The starting design was an antibody Fv that sat against a Pseudomonadota peptidase, holding it almost entirely through the VH loops.

Target: MTLGARCARWPLALATCSLIALSWTTLSTSPPRLAYNASDSVPIGWYLITPTETLGAGALVLVHLPPAAMAFAAQRGYLPTNVPLLKTVVAVPPQNVCVRGDQVLVDGQIVTKRLHRDREGRALPTWQACRRLAGDELFLLSTTNPESFDSRYFGPVSAGAVIGRAQPLWLESRR

Starting design: VH: QVQLVQSGAEVKKPGASVKVSCKASGYPFILDELHWVRQAPGQGLEWMGYIYPFNGDTKYNEKFRGKATMTSDTSASTAYMELSSLRSDDTAVYYCARQDDDDPALDYWGQGTTVTVSS VL: DIVMTQSPSTLSASVGDRVTITCKASQDISDDLAWYQQKPGKAPKLLISDATSLESGVPSRFSGSGSGTEFTLTISSLQPDDFATYFCQQYNEEPFTFGQGTKLEIK

Co-folded model of the target and the binder:
């Protein structure tokens, strides 16, 4: 008798959470999305993707690579075609970005290095410029994977390629 | 062997246009910037700009913006530079050159294309 | 624009001489400087990058020195093949600019 009343609380709690979740999705014009990251560019796990109107340095974003970069990555076997990736915005306008030799600099400070060859010994693209970002340009890097295929090889990416800001929800601790 | 082979000499009248080609071989064409440099008769060298064949991005010396148009054809491993509205002071040798992997120095050069503008 | 000034404009020397060509930048360009050799009717040939780094296949009699605003190309023992025009180039800041050139002539 008293046990039955306690069991009824559990289904009501689940139903309430479901109704809240459904109401949220119907009322939001830009609902959040979930994404699982299996790549080594950032910690592996689940991420919440929220559309955003503004992006600052330090933001983690889900992004489509530029068409030339995506084609190259697919040809090299780095990534399947049309798979969006998680990258960190390390520079925005009017910041200066510079790639020289194996060094990548933002506002005169070394932030990472680039490789000349991939793991199979094949040459990588050498975007070598030293200039100020303008317009909607973003400089995207992985801050945790030195072998990431990102802006250090193909240059800045348009903010229009960004799907949304990513926030970690559930990460695998081994990575 | 890295090699840059340019199109042959051109003689043009004022107001015409010319398109110079630069065919690359011996390296992966799309991976490195390719520069254009001009040398007027008896004069020094003048940097015109570059193209990044990977995505077609270009950077021009402002002196040549509107005069020069740089393009590339990745399937043919060939870069192009078109000069429009030619004047007699556009008479020069035009070189294409590859940017070095470690720095913006130009480690391989084409043989040059002489463009002569005369009435 | 960064102005690159070479001196001398013309240099007469004999085989076996030690010659020095100077390049001055109008502002600090760190070590972002290249040296080129150009023979008549030929394209320039890269000799030295980053002020001091000798390119592969360039004879060891060529050396570069300097940083900041003053740079020097030195040929330790002049050979007949070294009579040419020499250019410096900065790539610290766009537009990249060349010196006016130094013509090295046989005495």
């Amino acid at each position: 008798m008293t046990l039955g009343a306690r069991c009824a609380r559990w289904p009501l709690a689940l139903a309430t959470c479901s109704l809240i979740a459904l109401s949220w999705t119907t009322l939001s014009t830009s609902p959040p999305r979930l994404a699982y990251n299996a790549s080594d560019s950032v910690p592996i796990g689940w991420y919440l993707i929220t559309p955003t109107e503004t992006l600052g340095a330090g933001a983690l974003v889900l992004v489509h690579l530029p068409p030339a970069a995506m084609a190259f990555a697919a040809q090299r076997g780095y990534l399947p075609t049309n798979v969006p990736l998680l990258k960190t915005v390390v520079a925005v306008p009017p910041q200066n970005v510079c790639v020289r030799g194996d060094q990548v600099l933002v506002d005169g400070q070394i932030v990472t290095k680039r490789l000349h060859r991939d793991r199979e010994g094949r040459a990588l693209p050498t975007w070598q410029a030293c200039r100020r970002l303008a317009g909607d340009e973003l400089f995207l890097l992985s801050t945790t994977n030195p072998e990431s295929f990102d802006s250090r090889y193909f240059g800045p990416v348009s903010a229009g390629a960004v799907i949304g800001r990513a926030q970690p929800l559930w990460l695998e601790s081994r990575r | 062997q890295v090699q840059l082979v340019q199109s042959g000499a051109e003689v043009k009248k004022p107001g015409a246009s010319v398109k110079v080609s630069c065919k690359a071989s011996g390296y992966p064409f799309i991976l490195d910037e390719l520069h254009w440099v001009r040398q007027a008769p008896g004069q020094g060298l003048e940097w015109m700009g570059y193209i990044y064949p990977f995505n077609g991005d270009t950077k021009y010396n402002e002196k040549f913006r509107g005069k020069a148009t740089m393009t590339s054809d990745t399937s043919a491993s060939t870069a192009y530079m078109e000069l429009s509205s030619l004047r007699s002071d556009d008479t020069a040798v035009y070189y294409c050159a590859r940017q070095d992997d470690d720095d913006p120095a130009l480690d391989y050069w084409g043989q040059g294309t002489t463009v002569t503008v005369s009435s | 624009d960064i102005v690159m000034t070479q001196s001398p404009s013309t240099l007469s020397a004999s085989v076996g001489d030690r010659v020095t060509i100077t390049c001055k930048a109008s502002q600090d360009i760190s070590d972002d400087l290249a040296w080129y050799q150009q023979k008549p009717g030929k394209a320039p040939k890269l000799l030295i990058s980053d002020a001091t780094s000798l390119e592969s296949g360039v004879p060891s009699r060529f050396s570069g020195s300097g940083s900041g605003t003053e740079f020097t190309l030195t040929i330790s023992s002049l050979q007949p093949d070294d009579f040419a025009t020499y250019f410096c180039q900065q790539y610290n800041e766009e537009p990249f600019t060349f010196g006016q050139g130094t013509k090295l002539e046989i005495k």

All structures and outcomes here are a model's predictions, plausible but not verified by measurement. Numbering is sequential along each chain; binder residues are marked VH or VL, and unmarked residues are the target's.

VH Ile30, VH Leu31 and VH Phe54 gathered on a hydrophobic patch around Phe72 and Pro125, while VH Tyr52 lay against Thr126 and Trp127. An acidic CDR-H3 hydrogen-bonded to Gly101, Arg114, His116 and Gln128, mostly through its main chain.

## Variant 1: VH 32

Relative to the starting design, VH Asp32→Ser seemed to leave predicted complex formation unaffected. Serine gave up the aspartate's hydrogen bond to Thr126, so that bond was probably worth little. The aspartate stayed.

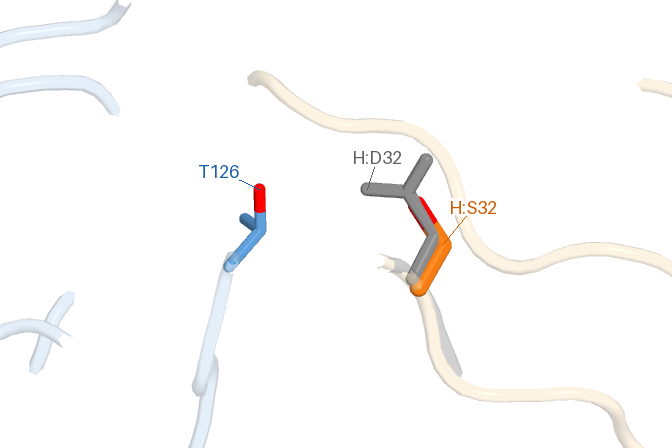
VH Asp32→Ser beside Thr126, with the old side chain gray, the new one orange and target residues blue. Dashes in these pictures mark polar contacts in a single prediction; a bond that most other predictions lack is treated as absent in the text.

## Variant 2: VH 100

The CDR-H3 substitution VH Asp100→Thr left predicted binding as it was and was not kept. Either residue bonded to Gln128 through its backbone, which needs no carboxylate. Nearby, VH Asp103 gained a backbone bond to Gln128 as VH Asp101 lost its own to Arg114.

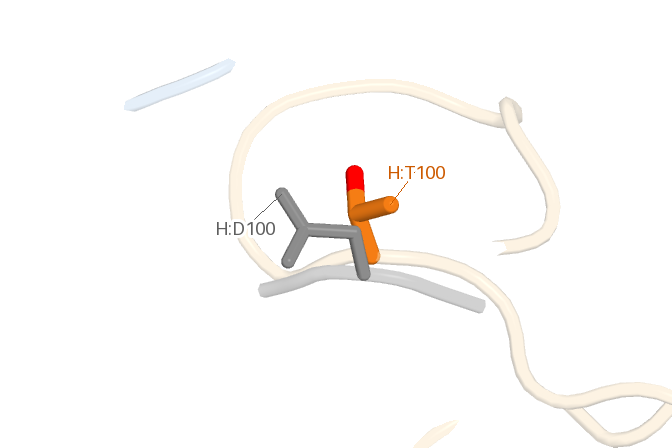
VH Asp100→Thr, with no target residue close enough to draw.

## Variant 3: VH 52

With VH Tyr52→Phe applied, predicted binding was greatly enhanced, and this became the parent. The ring still rested on Thr126 and Trp127, although the hydroxyl's bonds to their backbones and that of Tyr153 disappeared, as did a VH Leu31 backbone bond to Thr126. Lost bonds hardly explain a gain; perhaps burying the hydroxyl cost more in desolvation than they repaid.

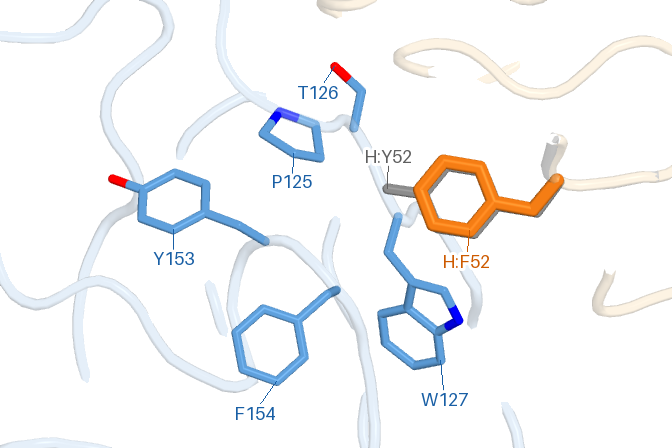
VH Tyr52→Phe among Thr126, Trp127 and Tyr153.

## Variant 4: VH 101

Against the new parent, VH Asp101→Gln appeared to make no difference to modelled complex formation. The aspartate by now only grazed the target. Glutamine leaned on His116 and made a backbone bond to Gln128, apparently to little benefit, and was set aside.

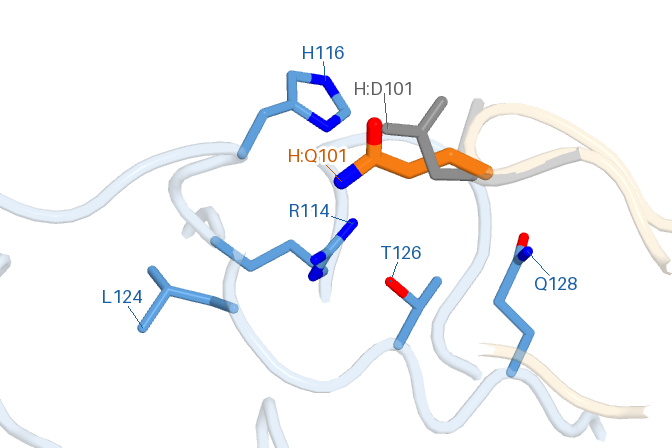
VH Asp101→Gln near His116 and Gln128.

## Variant 5: VH 99, 100 and 101

In CDR-H3, VH Gln99→His, VH Asp100→Gln and VH Asp101→His together weakened predicted binding and were dropped. VH His101 found hydrogen bonds to Leu124, Thr126 and Gln128, but VH 100 lost its backbone bond to Gln128, and VH 99 remained peripheral. The new bonds may have required a less comfortable loop conformation.

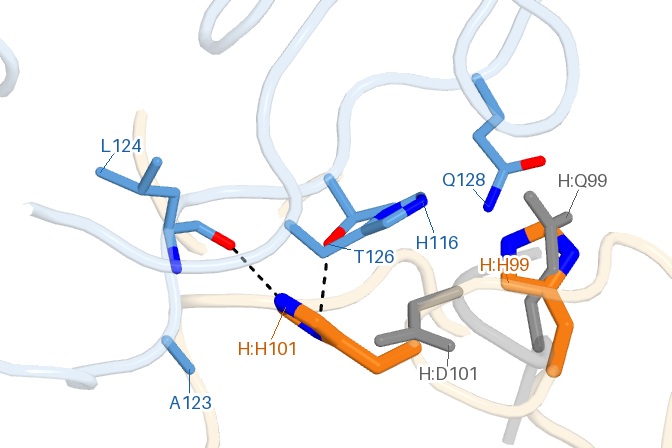
VH Asp101→His and VH Gln99→His with Leu124, Thr126 and Gln128.

## Variant 6: VH 31 and 55

With VH Leu31→Arg and VH Asn55→Ser, computed binding was sharply reduced, so the parent stood. Arginine preserved the main-chain pairing with Thr126 and contact with Pro125, but lost leucine's packing against Phe72, Ala123 and Leu124. VH 55 was marginal either way, making a charge on the hydrophobic patch the likelier cause, though it was not tested alone.

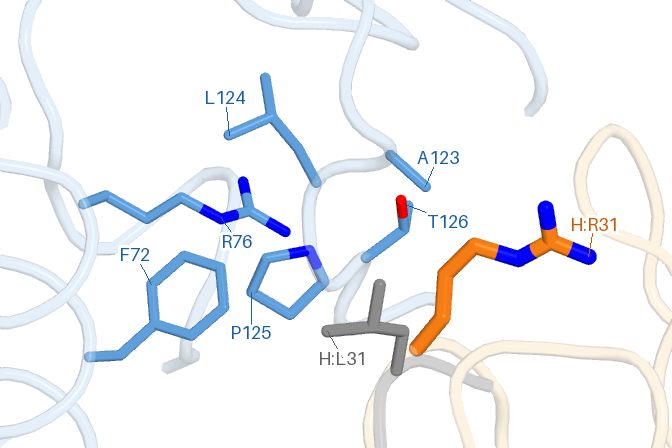
VH Leu31→Arg by Phe72, Ala123, Leu124 and Pro125.

## Variant 7: VH 31, 33 and 103

Relative to the parent, VH Leu31→Val, VH Glu33→Ala and VH Asp103→Ser were predicted to favor complex formation, and all were carried forward. Valine covered the same hydrophobic residues as leucine and added a backbone bond to Thr126. Alanine surrendered the glutamate's hold on Gln128, while the serine backbone picked that residue up. Better main-chain bonding or less negative charge could have helped, but the contributions could not be separated.

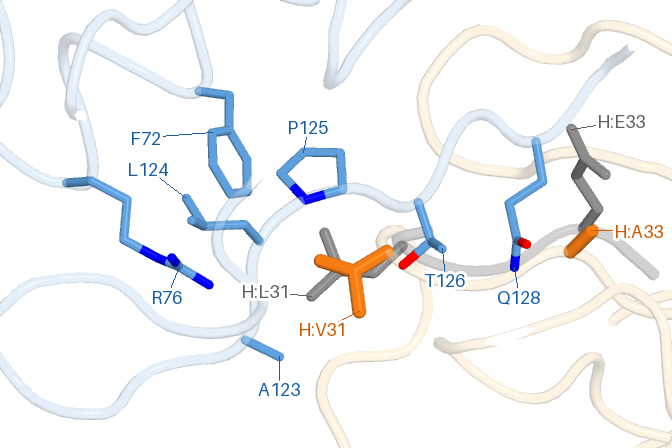
VH Leu31→Val and VH Glu33→Ala with Phe72, Pro125, Thr126 and Gln128.

## Variant 8: VH 101 and 103

The CDR-H3 pair VH Asp101→Gln and VH Ser103→Tyr left expected binding about the same and was not adopted. Glutamine added contact with Thr126 and a backbone bond to Gln128. Tyrosine simply kept serine's backbone bond to Gln128, suggesting that side-chain size mattered little there.

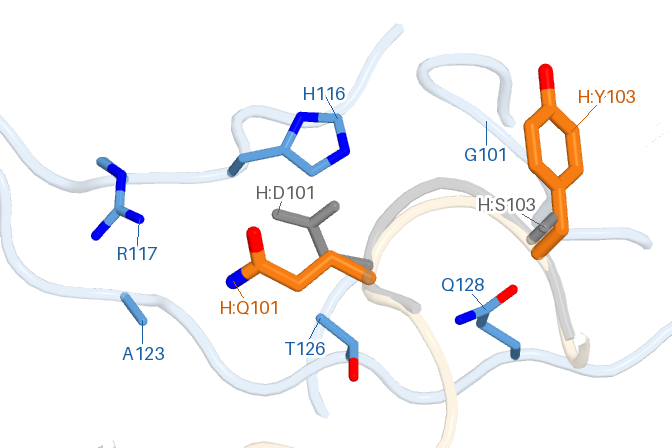
VH Asp101→Gln and VH Ser103→Tyr near His116, Thr126 and Gln128.

## Variant 9: VH 55 and 101

With VH Asn55→Asp and VH Asp101→Gln in place, modelled binding was maintained, and the parent was retained. VH 55 only brushed Ala68, probably too lightly for its new charge to matter. Glutamine again added a backbone bond to Gln128 without evident benefit.

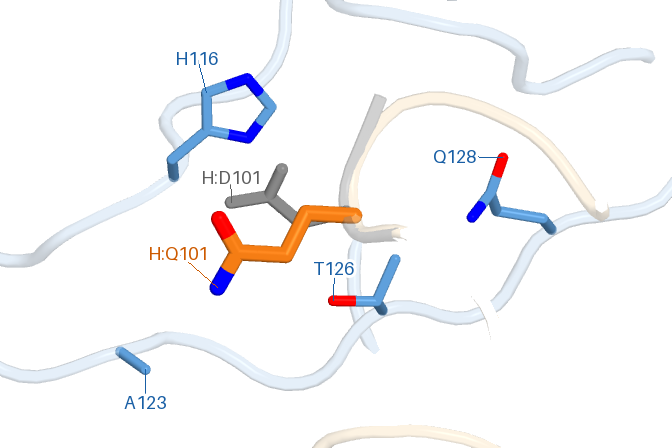
VH Asp101→Gln with His116, Ala123, Thr126 and Gln128.

## Variant 10: VH 28 and 101

Compared with the parent, VH Pro28→Thr plus VH Asp101→Gln seemed to favor complex formation in the model, and the pair was kept. Threonine loosened the proline's contact with Ala123. Glutamine retained the backbone bond to Arg114, added another to Gln128 and lay against Thr126.

Similar glutamine contacts had brought no gain in variant 8, so they did not explain this one. Removing the proline may have let CDR-H1 settle better, possibly in concert with the glutamine.

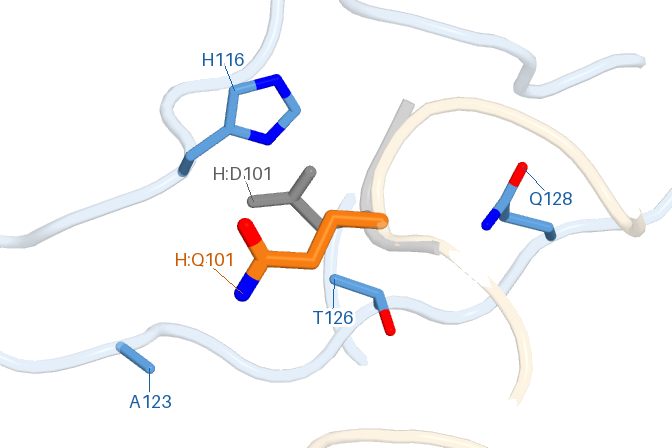
VH Asp101→Gln alongside Ala123, Thr126 and Gln128.

## Variant 11: VH 31 and 99

The charged substitutions VH Val31→Glu and VH Gln99→Arg severely weakened predicted binding and were discarded. The complex could not be modelled reliably, leaving no new contacts to read. Replacing valine with a charge beside Phe72 and Pro125 echoed variant 6, though the arginine could also have been responsible.

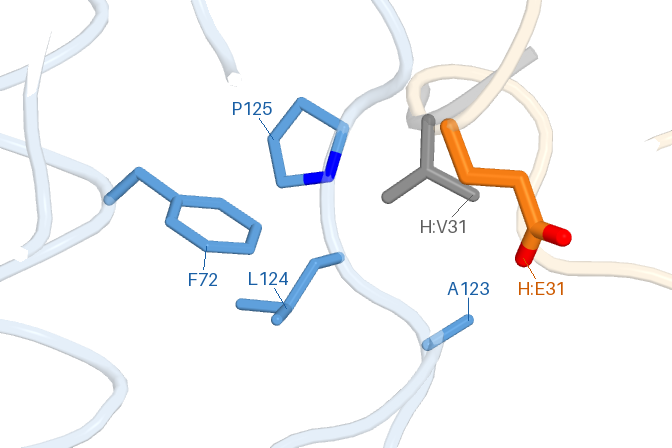
VH Val31→Glu with Phe72, Ala123, Leu124 and Pro125.

## Variant 12: VH 104

With VH Pro104→Ala, binding was predicted to fall, and the proline stayed. Both residues merely skimmed Gln128, but with alanine, VH Gln101 lost its backbone bond to Arg114. Proline's restricted backbone may have held CDR-H3 in shape.

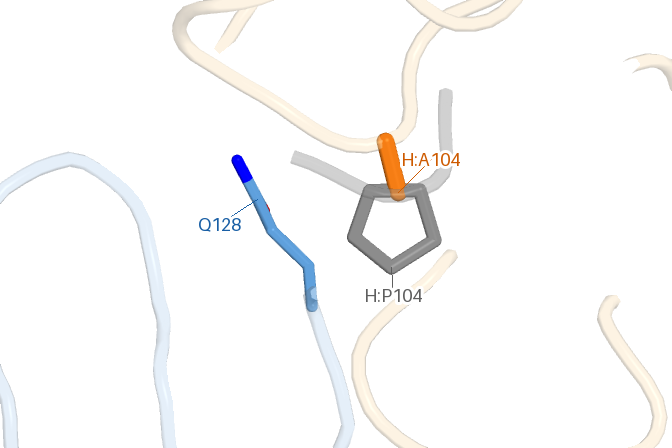
VH Pro104→Ala near Gln128.

## Variant 13: VH 52

Relative to the parent, VH Phe52→Leu appeared to strongly disfavor modelled complex formation and was rejected. Leucine lost Thr126 and scarcely reached Trp127. Backbone bonds also went, from VH Val31 to Thr126, VH Asp100 to Gln128 and VH Gln101 to Arg114. Hydrophobicity alone seemed insufficient; the flat ring probably helped seat the neighbouring loops.

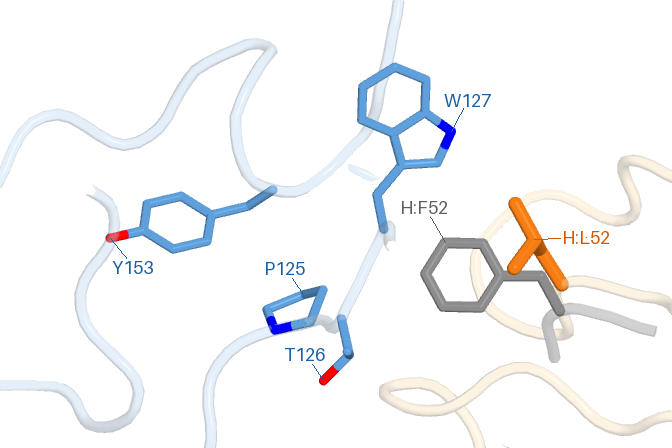
VH Phe52→Leu beside Thr126 and Trp127.

## Variant 14: VH 54 and VL 91

The ring exchanges VH Phe54→His and VL Tyr91→Phe greatly weakened computed binding, and neither was kept. The smaller, more polar histidine held Phe72 and Pro125 but lost Ala68, Ala69, Phe149 and Phe154, and CDR-H3 shed bonds to Arg114 and Gln128. VL Phe91 gained a backbone bond to Arg100. The underfilled hydrophobic pocket was the more plausible cause, though neither change was isolated.

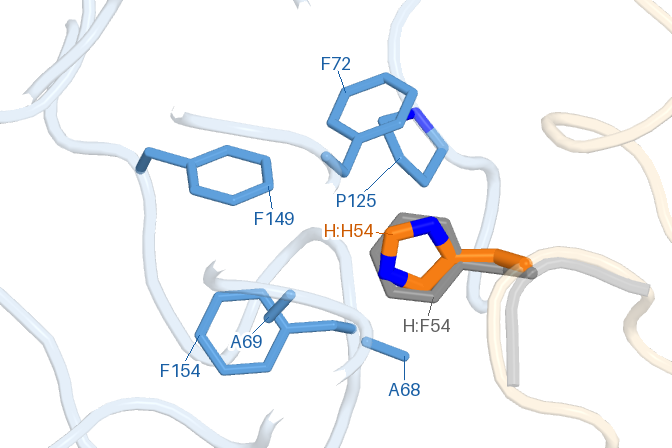
VH Phe54→His among Ala68, Ala69, Phe72, Phe149 and Phe154.

## Variant 15: VH 32 and 104

With VH Asp32→Asn and VH Pro104→Lys applied, expected binding dropped steeply, leaving the parent in place. Asparagine lost the bond to Thr126. Lysine engaged Gln128 and VH Gln101 reached Ala123 and Leu124, but the backbone bonds from VH Asp100 to Gln128 and VH Asp102 to Gly101 broke. Given variants 1 and 12, a rearranged CDR-H3 seemed the better explanation.

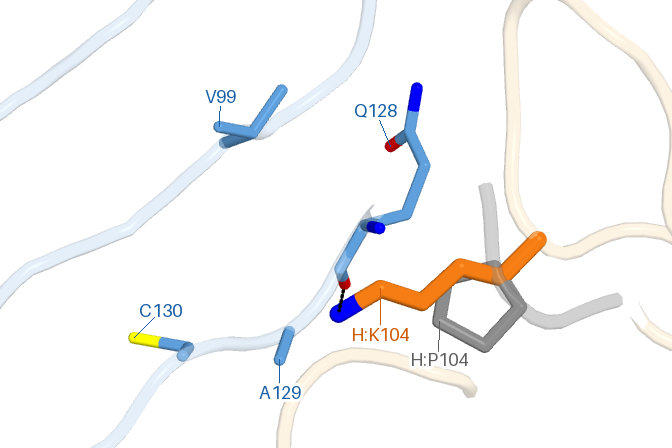
VH Pro104→Lys near Val99, Gln128, Ala129 and Cys130.

## Variant 16: VH 54 and 102

Against the parent, VH Phe54→Leu with VH Asp102→Asn was predicted to disfavor complex formation and was not adopted. Asparagine preserved the bonds to Gly101 and His116. Leucine, like histidine before it, packed only against Phe72 and Pro125, suggesting that this pocket needed bulk as well as hydrophobicity.

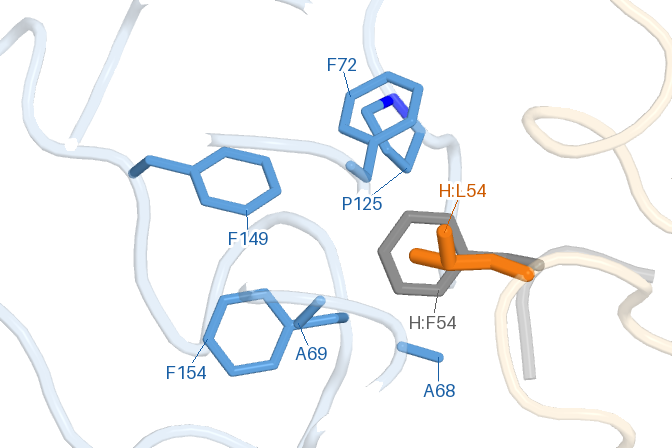
VH Phe54→Leu among Phe72, Pro125, Phe149 and Phe154.

## What the target wanted

The best design was variant 10, with a confidently modelled interface and far better predicted binding than the start. It carried Pro28→Thr, Leu31→Val, Glu33→Ala, Tyr52→Phe, Asp101→Gln and Asp103→Ser, all in VH.

Final design: VH: QVQLVQSGAEVKKPGASVKVSCKASGYTFIVDALHWVRQAPGQGLEWMGYIFPFNGDTKYNEKFRGKATMTSDTSASTAYMELSSLRSDDTAVYYCARQDQDSPALDYWGQGTTVTVSS VL: DIVMTQSPSTLSASVGDRVTITCKASQDISDDLAWYQQKPGKAPKLLISDATSLESGVPSRFSGSGSGTEFTLTISSLQPDDFATYFCQQYNEEPFTFGQGTKLEIK

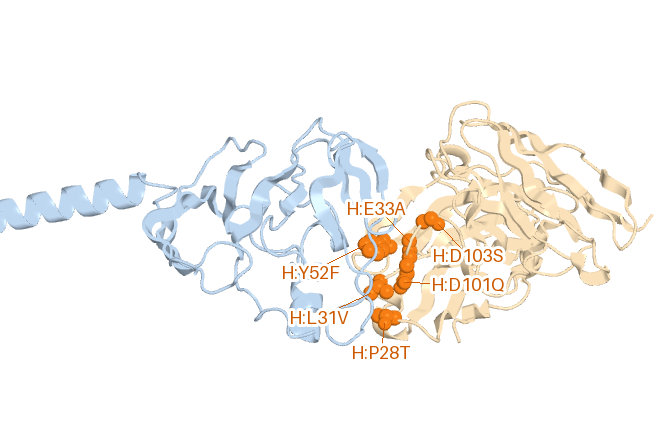
The final complex, with the target pale blue, the binder pale orange and side chains that differ from the start as orange spheres.

The predictions favored a nonpolar core: phenylalanine at VH 52 against Thr126 and Trp127, phenylalanine at VH 54 in the pocket lined by Phe72, Phe149 and Phe154, and an aliphatic residue such as valine at VH 31 over Phe72 and Ala123 to Pro125. Around it they favored main-chain hydrogen bonds to Thr126, Gln128, Arg114 and Gly101, with some side-chain freedom at VH 100, 101 and 103 and proline retained at VH 104. They argued against a hydroxyl or a non-aromatic residue at VH 52 and, less directly, against charge at VH 31 or a smaller residue at VH 54. Extra hydrogen bonds alone were a poor guide to predicted improvement.